Designing a minibinder for a winged helix-turn-helix regulator

The starting design is an 88-residue helical minibinder that rests its first and third helices against a winged helix-turn-helix transcriptional regulator from Eubacteriales, or possibly one domain of that protein. All structures and binding effects described here come from computation, and none has been measured.

Target sequence: MVIIYHLSESHVLRFSELKRKMPQITEANLTKELRTLEAYGLIHWEVYREVPPRVEYSLTSIGTKFIPVLEAFETWALEYEAAQIESQS

Starting design: HNSLSESELARRYAIEMFADIMILYAEEEWEYKVALGVSESESEAVLEETKRLIREGAKVAKSVDALAEVVKEAFKEFYRKMRELLLQ

Folding the sequences together gives this model.
Amino acid sequence: MVIIYHLSESHVLRFSELKRKMPQITEANLTKELRTLEAYGLIHWEVYREVPPRVEYSLTSIGTKFIPVLEAFETWALEYEAAQIESQS
Amino acid sequence: HNSLSESELARRYAIEMFADIMILYAEEEWEYKVALGVSESESEAVLEETKRLIREGAKVAKSVDALAEVVKEAFKEFYRKMRELLLQ
């Protein structure tokens, strides 16, 4: 889950900043991911009352604790893919 | 059954959360592979099957560890098929 890594590195990001870091994701899917992560309490979002309103996303303490789980899976996935490439070309 | 113990409810919640997170991850990986050149139209079925396997696994899994094994198997098939589509 790339969103969680970006929030861990930058601490606080806006939607446009996340979209720029993940250019391959659609805005619809980015919105869905953010909503799902927020619904499970892994991220928090804050609305700052200015014109236009500024919305910022950050990890919760539970979201931070989830990072090692995602790192383990991503490490496995990268190693699996590398093995597939070397086995047949 | 609406009388599950608190520990059973917490376990169920963790399984469902992990499944939903892994489904989002599959969607991210799919978008990445399409950006690398995998046909979007030919690969949509691969993504949907991966998501289906994770959802069905979550319904029967008794632990996050059990679901994690189902998820790994689903992703093995996902990566194999996406690679086949990329190379054709």
């Amino acid at each position: 889950m790339v969103i969680i890594y970006h929030l861990s590195e930058s601490h606080v990001l806006r939607f446009s900043e996340l979209k720029r870091k993940m250019p391959q994701i659609t805005e619809a899917n980015l919105t869905k991911e953010l909503r799902t992560l927020e619904a499970y309490g892994l991220i928090h979002w804050e609305v700052y009352r200015e014109v236009p309103p500024r919305v910022e996303y950050s990890l919760t303490s539970i979201g931070t604790k989830f990072i090692p789980v995602l790192e383990a899976f991503e490490t496995w996935a990268l190693e699996y893919e590398a093995a597939q490439i070397e086995s047949q070309s | 059954h609406n009388s599950l113990s608190e520990s059973e409810l917490a376990r169920r919640y963790a399984i469902e959360m992990f499944a939903d997170i892994m489904i989002l991850y599959a969607e991210e990986e799919w978008e990445y592979k399409v950006a690398l050149g995998v046909s979007e139209s030919e690969s949509e079925a691969v993504l949907e099957e991966t998501k289906r396997l994770i959802r069905e696994g979550a319904k029967v899994a008794k632990s996050v560890d059990a679901l994690a094994e189902v998820v790994k198997e689903a992703f093995k098939e996902f990566y194999r098929k996406m690679r086949e589509l990329l190379l054709q």

Binder helix 1 lies across target Y40, L42, F66, V69 and F73, then reaches the target's N-terminus, K32 and E33. Helix 3 follows the target's C-terminal helix from F73 to I85. Each candidate mutates the working design, the best binder so far, and replaces it only if predicted to bind better.

1. Binder E27, in helix 1, forms a salt bridge with target K32. What does E27->K do? Result: Predicted binding is much weaker, and no reliable bound arrangement emerges. Reversing the charge probably turns attraction to K32 into repulsion.

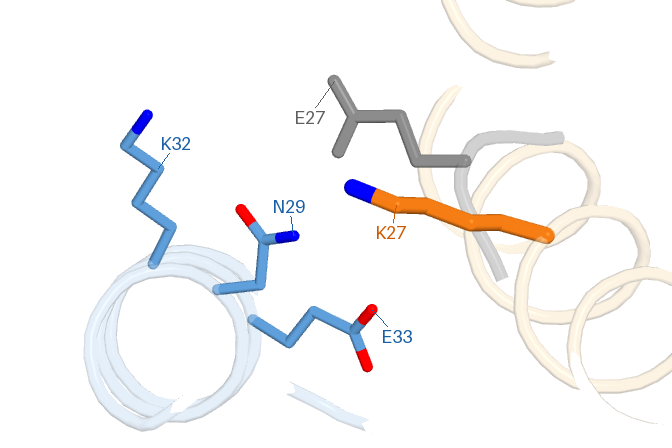
E27->K near target N29, K32 and E33, with the old side chain gray, the new one orange and target residues blue. Throughout, dashed lines are the polar contacts of just the one model drawn; only those that persist from model to model count as bonds in the text.

2. Binder Y32, in helix 1, only grazes target Q24. How does Y32->L fare? Result: The modelled interaction is essentially unchanged. Leucine grazes Q24 too, suggesting that the ring adds little here.

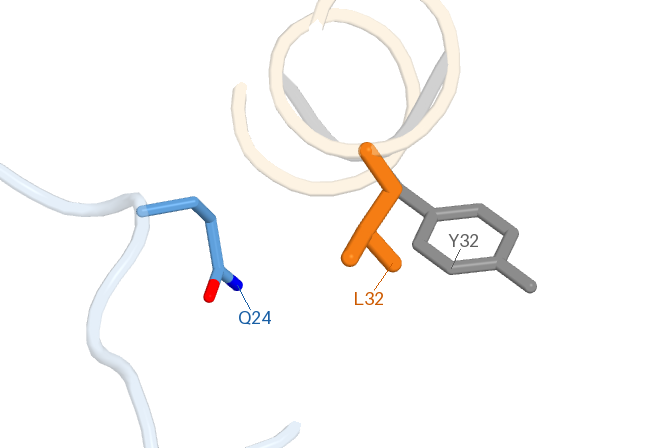
Y32->L beside target Q24.

3. Binder E28, in helix 1, lies against target M1 and the like-charged E33, and hydrogen-bonds to the backbone of target V2. What follows from E28->F? Result: The candidate is predicted to bind far worse, with no dependable placement on the target. Phenylalanine cannot make that hydrogen bond and may be too bulky.

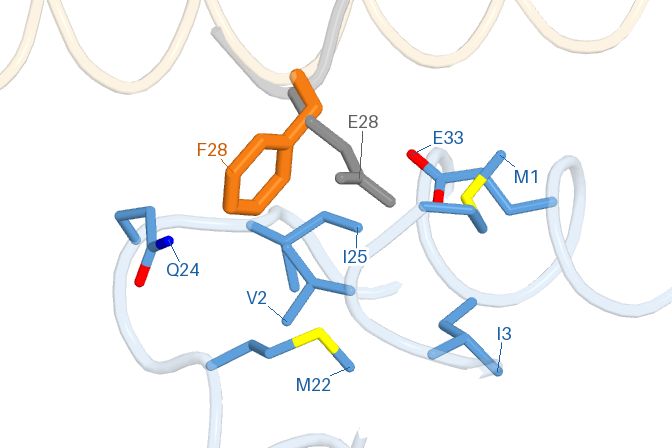
E28->F among target M1, V2, I3 and E33.

4. Binder E16, in helix 1, brushes target Y40, while K81, in helix 3, has no lasting contact. What about E16->D/K81->E? Result: Predicted binding holds level. D16 makes a backbone hydrogen bond with target Y40 and position 81 stays unengaged, so both sites seem peripheral.

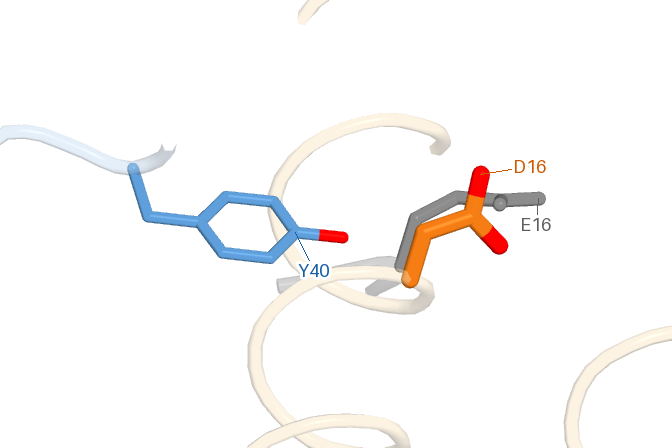
E16->D beside target Y40.

5. Binder I21, in helix 1, nestles against target L42 and F66. What happens with I21->S? Result: The modelled interaction gets weaker. Serine touches target M1 and F66 but loses L42. A small polar group probably fills this hydrophobic patch poorly, despite new contacts nearby with the target's N-terminus.

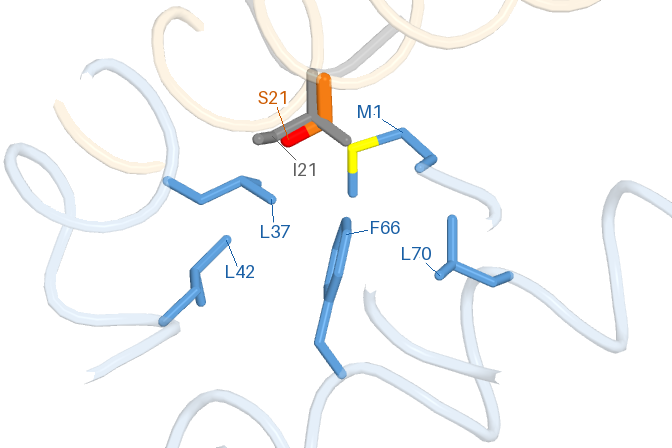
I21->S among target M1, L42 and F66.

6. Next to the lightly engaged E16, binder M17 covers target Y40, L42 and F66. How does E16->Q/M17->I compare? Result: Predicted binding is weaker. Both positions keep their partners, and binder I21 even gains target L70, so the contacts offer no explanation. Branched isoleucine may fit less well, but the two mutations are not separated.

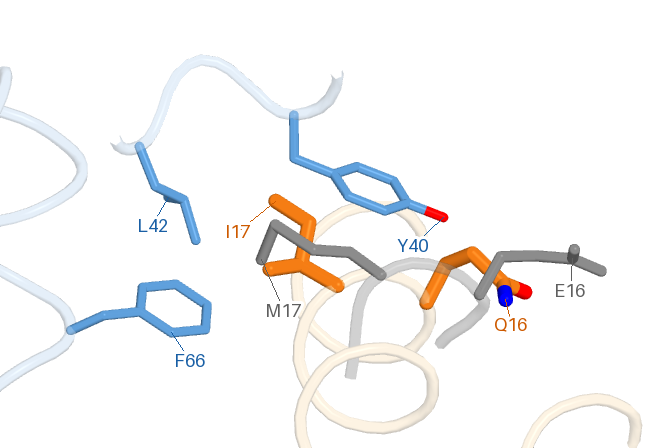
E16->Q/M17->I near target Y40, L42 and F66.

7. In helix 1, binder F18 touches target V69, and binder K33 forms a salt bridge with target E81. What does F18->L/K33->A bring? Result: This candidate is predicted to bind worse. The binder shifts, L18 meets target F66 and F73, and the salt bridge disappears. Binder Y25 and F75 also leave target F73. Either mutation could be responsible.

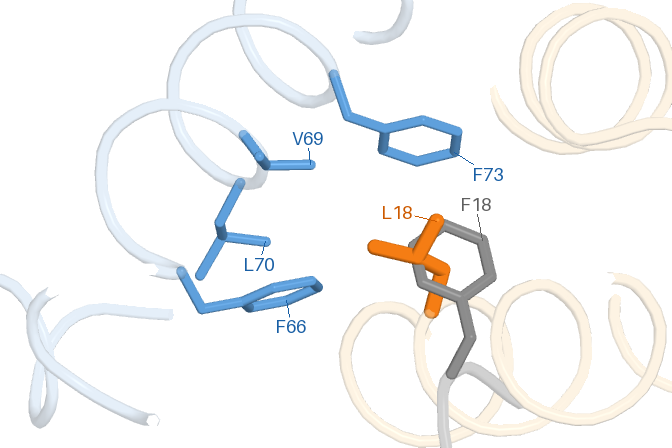
F18->L near target F66, V69 and F73.

8. Binder E28 bonds to the backbone of target V2, and R83, in helix 3, leans on target I85. Where does E28->A/R83->K lead? Result: The modelled interaction weakens. A28 merely skims target E33, while K83 hydrogen-bonds to the backbone of target Q84. Losing the glutamate's hold is a plausible cause, consistent with candidate 3, though K83 may contribute.

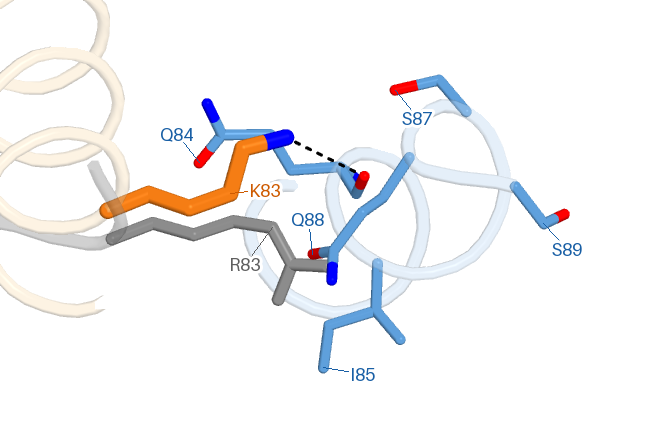
R83->K near target Q84, I85 and Q88.

9. Binder F18 rests its ring on target V69. What does an added hydroxyl, F18->Y, do? Result: Predicted binding is stronger, and Y18 enters the working design. Tyrosine still rests on V69 and shows no new hydrogen bond, so the contacts leave the gain unexplained.

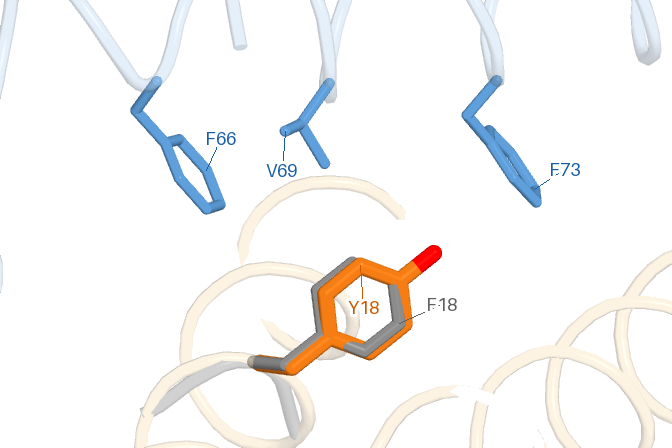
F18->Y near target F66, V69 and F73.

10. Binder Y18 now meets target V69, with E16 at the edge of target Y40. What comes of E16->D/Y18->A? Result: The modelled interaction gets much weaker. D16 hardly reaches Y40, and A18 makes no stable contact. Since D16 was tolerated in candidate 4, removing the ring is the likelier cause.

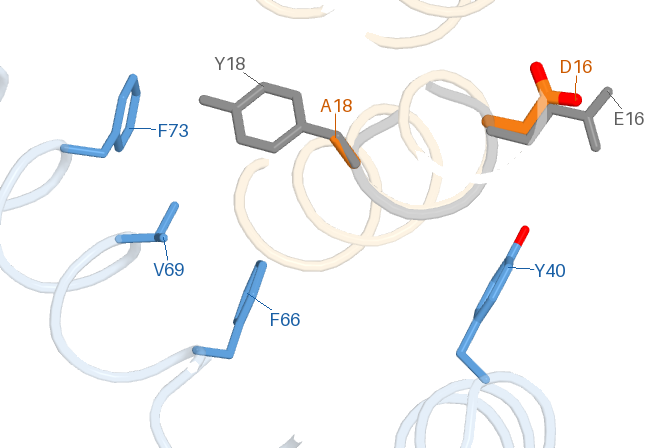
E16->D/Y18->A near target Y40, F66, V69 and F73.

11. Binder E31, in helix 1, touches target I25 and hydrogen-bonds to target N29. How does E31->L turn out? Result: The candidate is predicted to bind better, and L31 joins Y18 in the working design. Leucine gives up the hydrogen bond but lies against target Q24 and I25. Nonpolar packing apparently suits this loop better than a charge does.

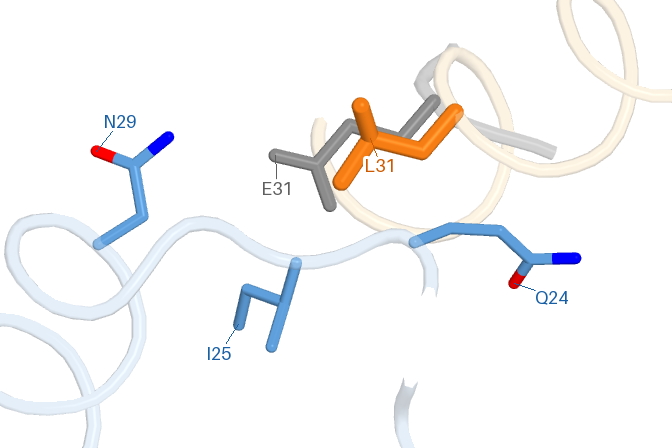
E31->L near target Q24, I25 and N29.

12. Binder E16 has only glancing contact with target Y40. What does the charge reversal E16->R do? Result: Predicted binding stays about the same. Arginine is just as loosely engaged, so charge seems to matter little here.

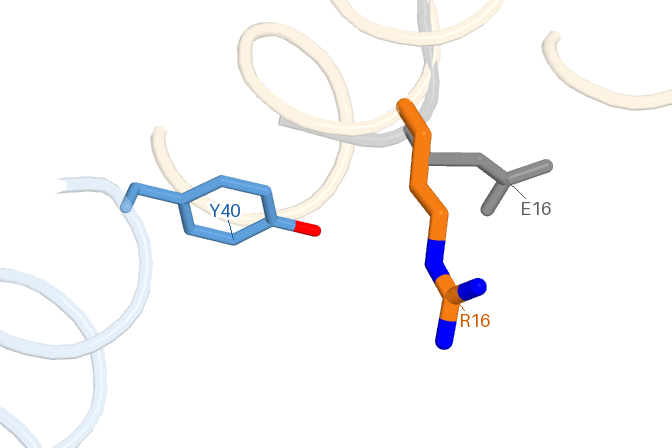
E16->R beside target Y40.

13. Binder M17 spans target Y40, L42 and F66. What happens with M17->F? Result: There is no appreciable change in the modelled interaction. Phenylalanine reaches the same residues, although binder Y18 loses target V69. The patch appears to accept a nonpolar ring.

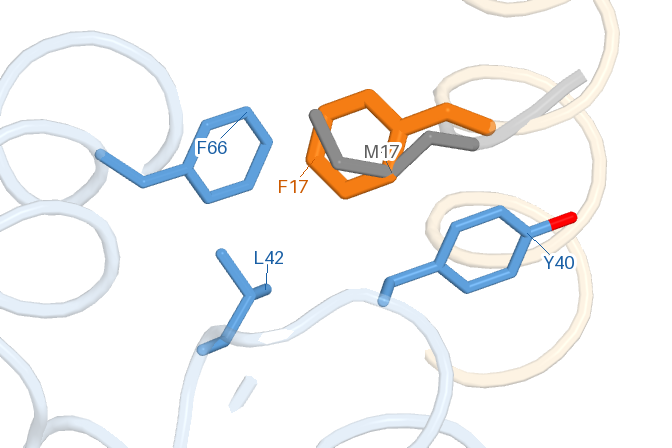
M17->F among target Y40, L42 and F66.

14. With binder M17 still on that patch, what about M17->Y? Result: Predicted binding is far weaker. Tyrosine hydrogen-bonds to the backbone of target Y40 and meets target I62 and F66, losing L42. Binder Y13, L24 and L31 also lose contacts. Because phenylalanine was tolerated, the hydroxyl probably forces a poorer fit.

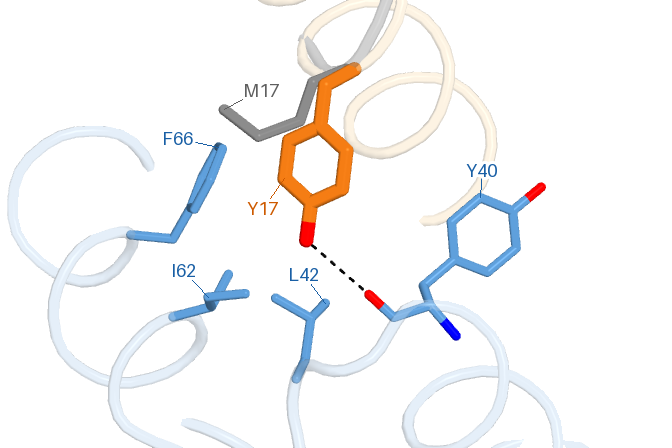
M17->Y near target Y40, L42, I62 and F66, with the old binder laid onto the new pose.

15. In helix 3, binder Y79 lies along target A77, Y80 and E81, and binder R80 hydrogen-bonds to target Y80. How does Y79->F/R80->K fare? Result: The candidate is predicted to bind about equally well. F79 keeps the same neighbours, while K80 only brushes target Y80 and Q84. The hydroxyl and the hydrogen bond both look dispensable.

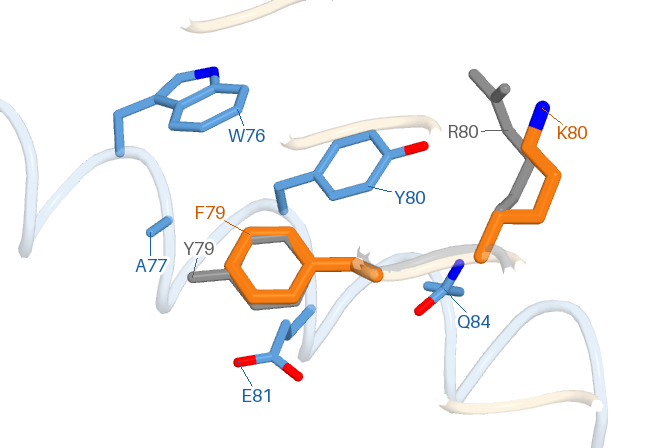
Y79->F/R80->K near target A77, Y80, E81 and Q84.

16. Binder E27 pairs with target K32 close to target E33, and V71, in helix 3, touches target F73. What does E27->Q/V71->Y do? Result: The modelled interaction is much weaker. Q27 loses the salt bridge, Y71 stays on F73, and binder M17 leaves target L42. The missing charge fits candidate 1, but tyrosine's bulk could also count.

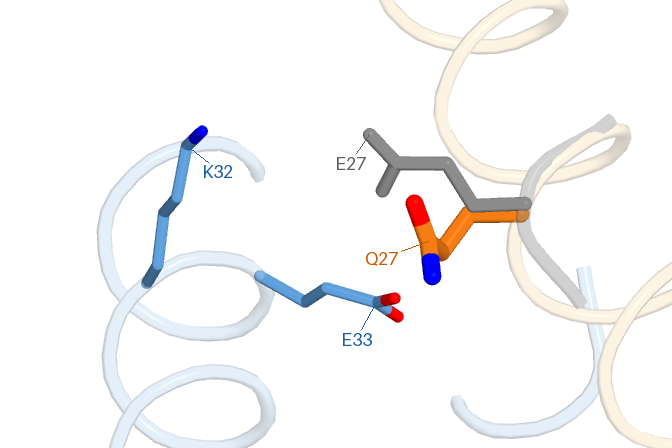
E27->Q near target K32 and E33.

17. Binder L24, in helix 1, sits against target M1, E33 and T36. What follows from L24->E? Result: Predicted binding weakens. Glutamate retains those neighbours, adds target K32 and hydrogen-bonds to T36, while binder I21 loses target L42. Partly burying a charge beside target E33 may cost more than the new bond returns.

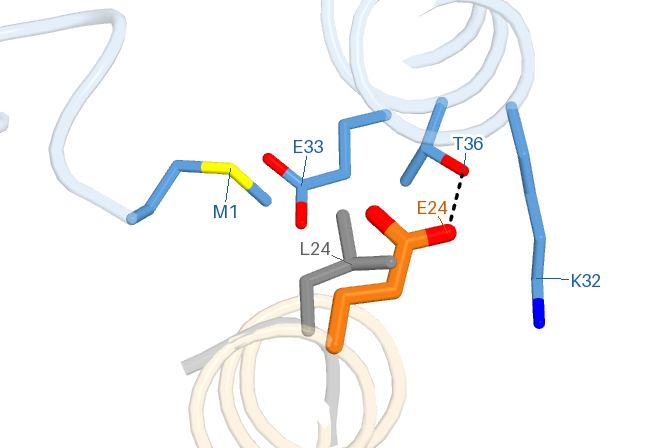
L24->E among target M1, K32, E33 and T36.

18. Binder Y13, in helix 1, rests on target Y40, and K72, in helix 3, on target W76. How does Y13->V/K72->W compare? Result: This candidate is predicted to bind much worse. V13 scarcely reaches Y40, and W72 meets target F73 instead of W76. Binder V71 loses target F73, and binder Y18 loses target V69. Lost packing, crowding or both may be responsible.

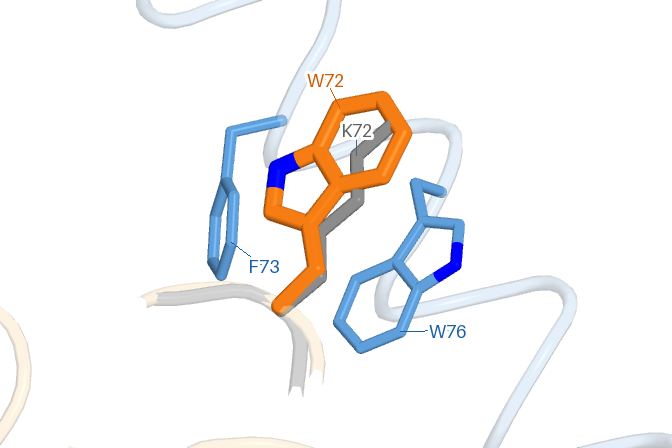
K72->W near target F73 and W76.

19. Binder E16 skims target Y40, while R83 now touches and hydrogen-bonds to target Q88. What comes of E16->N/R83->L? Result: The modelled interaction gets stronger, and both mutations are kept. N16 makes a backbone hydrogen bond with target Y40, and L83 lies against target Q84 and Q88. A similar bond brought no gain in candidate 4, which hints at leucine, but neither mutation is tested alone.

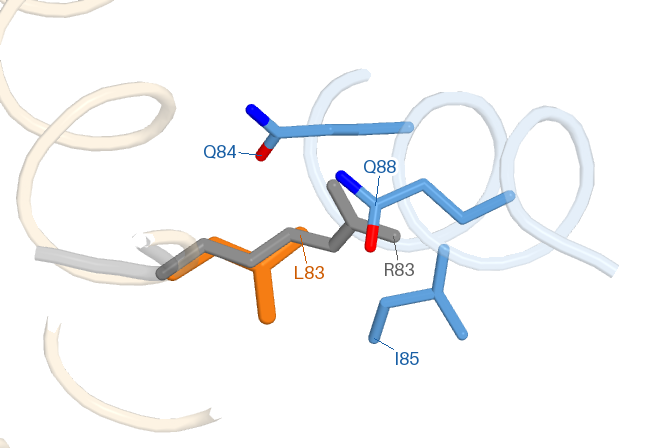
R83->L near target Q84, I85 and Q88.

Candidate 19 is the best design overall, carrying E16->N/F18->Y/E31->L/R83->L. Its interface is modelled with confidence, and its predicted binding is far stronger than that of the starting design.

Final design: HNSLSESELARRYAINMYADIMILYAEEEWLYKVALGVSESESEAVLEETKRLIREGAKVAKSVDALAEVVKEAFKEFYRKMLELLLQ

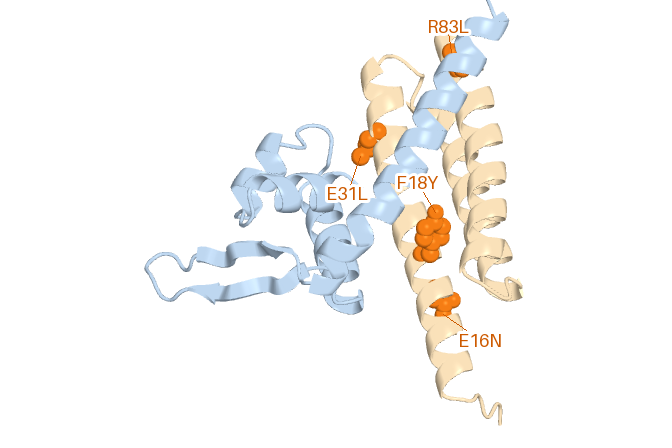
The final complex, with the target pale blue, the binder pale orange and side chains that differ from the start as orange spheres.

What does this target want? The predictions favor nonpolar packing from helix 1: methionine or phenylalanine at binder position 17 and isoleucine at 21 against target L42 and F66, leucine at 24 beside target T36, and leucine at 31 on the Q24 and I25 loop. At 18 they favor an aromatic ring by target V69, preferably tyrosine. They also favor glutamates at 27, for target K32, and at 28, for the target's N-terminal backbone.

Helix 3 carries the rest of the interface, with binder V71, K72, F75, K76 and Y79 along target F73 to E81. Support for keeping binder Y13, K33, V71 and K72, and for adding N16 and L83, comes only from paired mutations. Positions 16, 32, 80 and 81 appear tolerant, and 79 accepts phenylalanine.

The predictions argue against tyrosine at 17, small side chains at 18 or 21, glutamate at 24, and giving up the glutamate at 27 or 28. In these models, a new hydrogen bond does not make up for disturbed hydrophobic packing.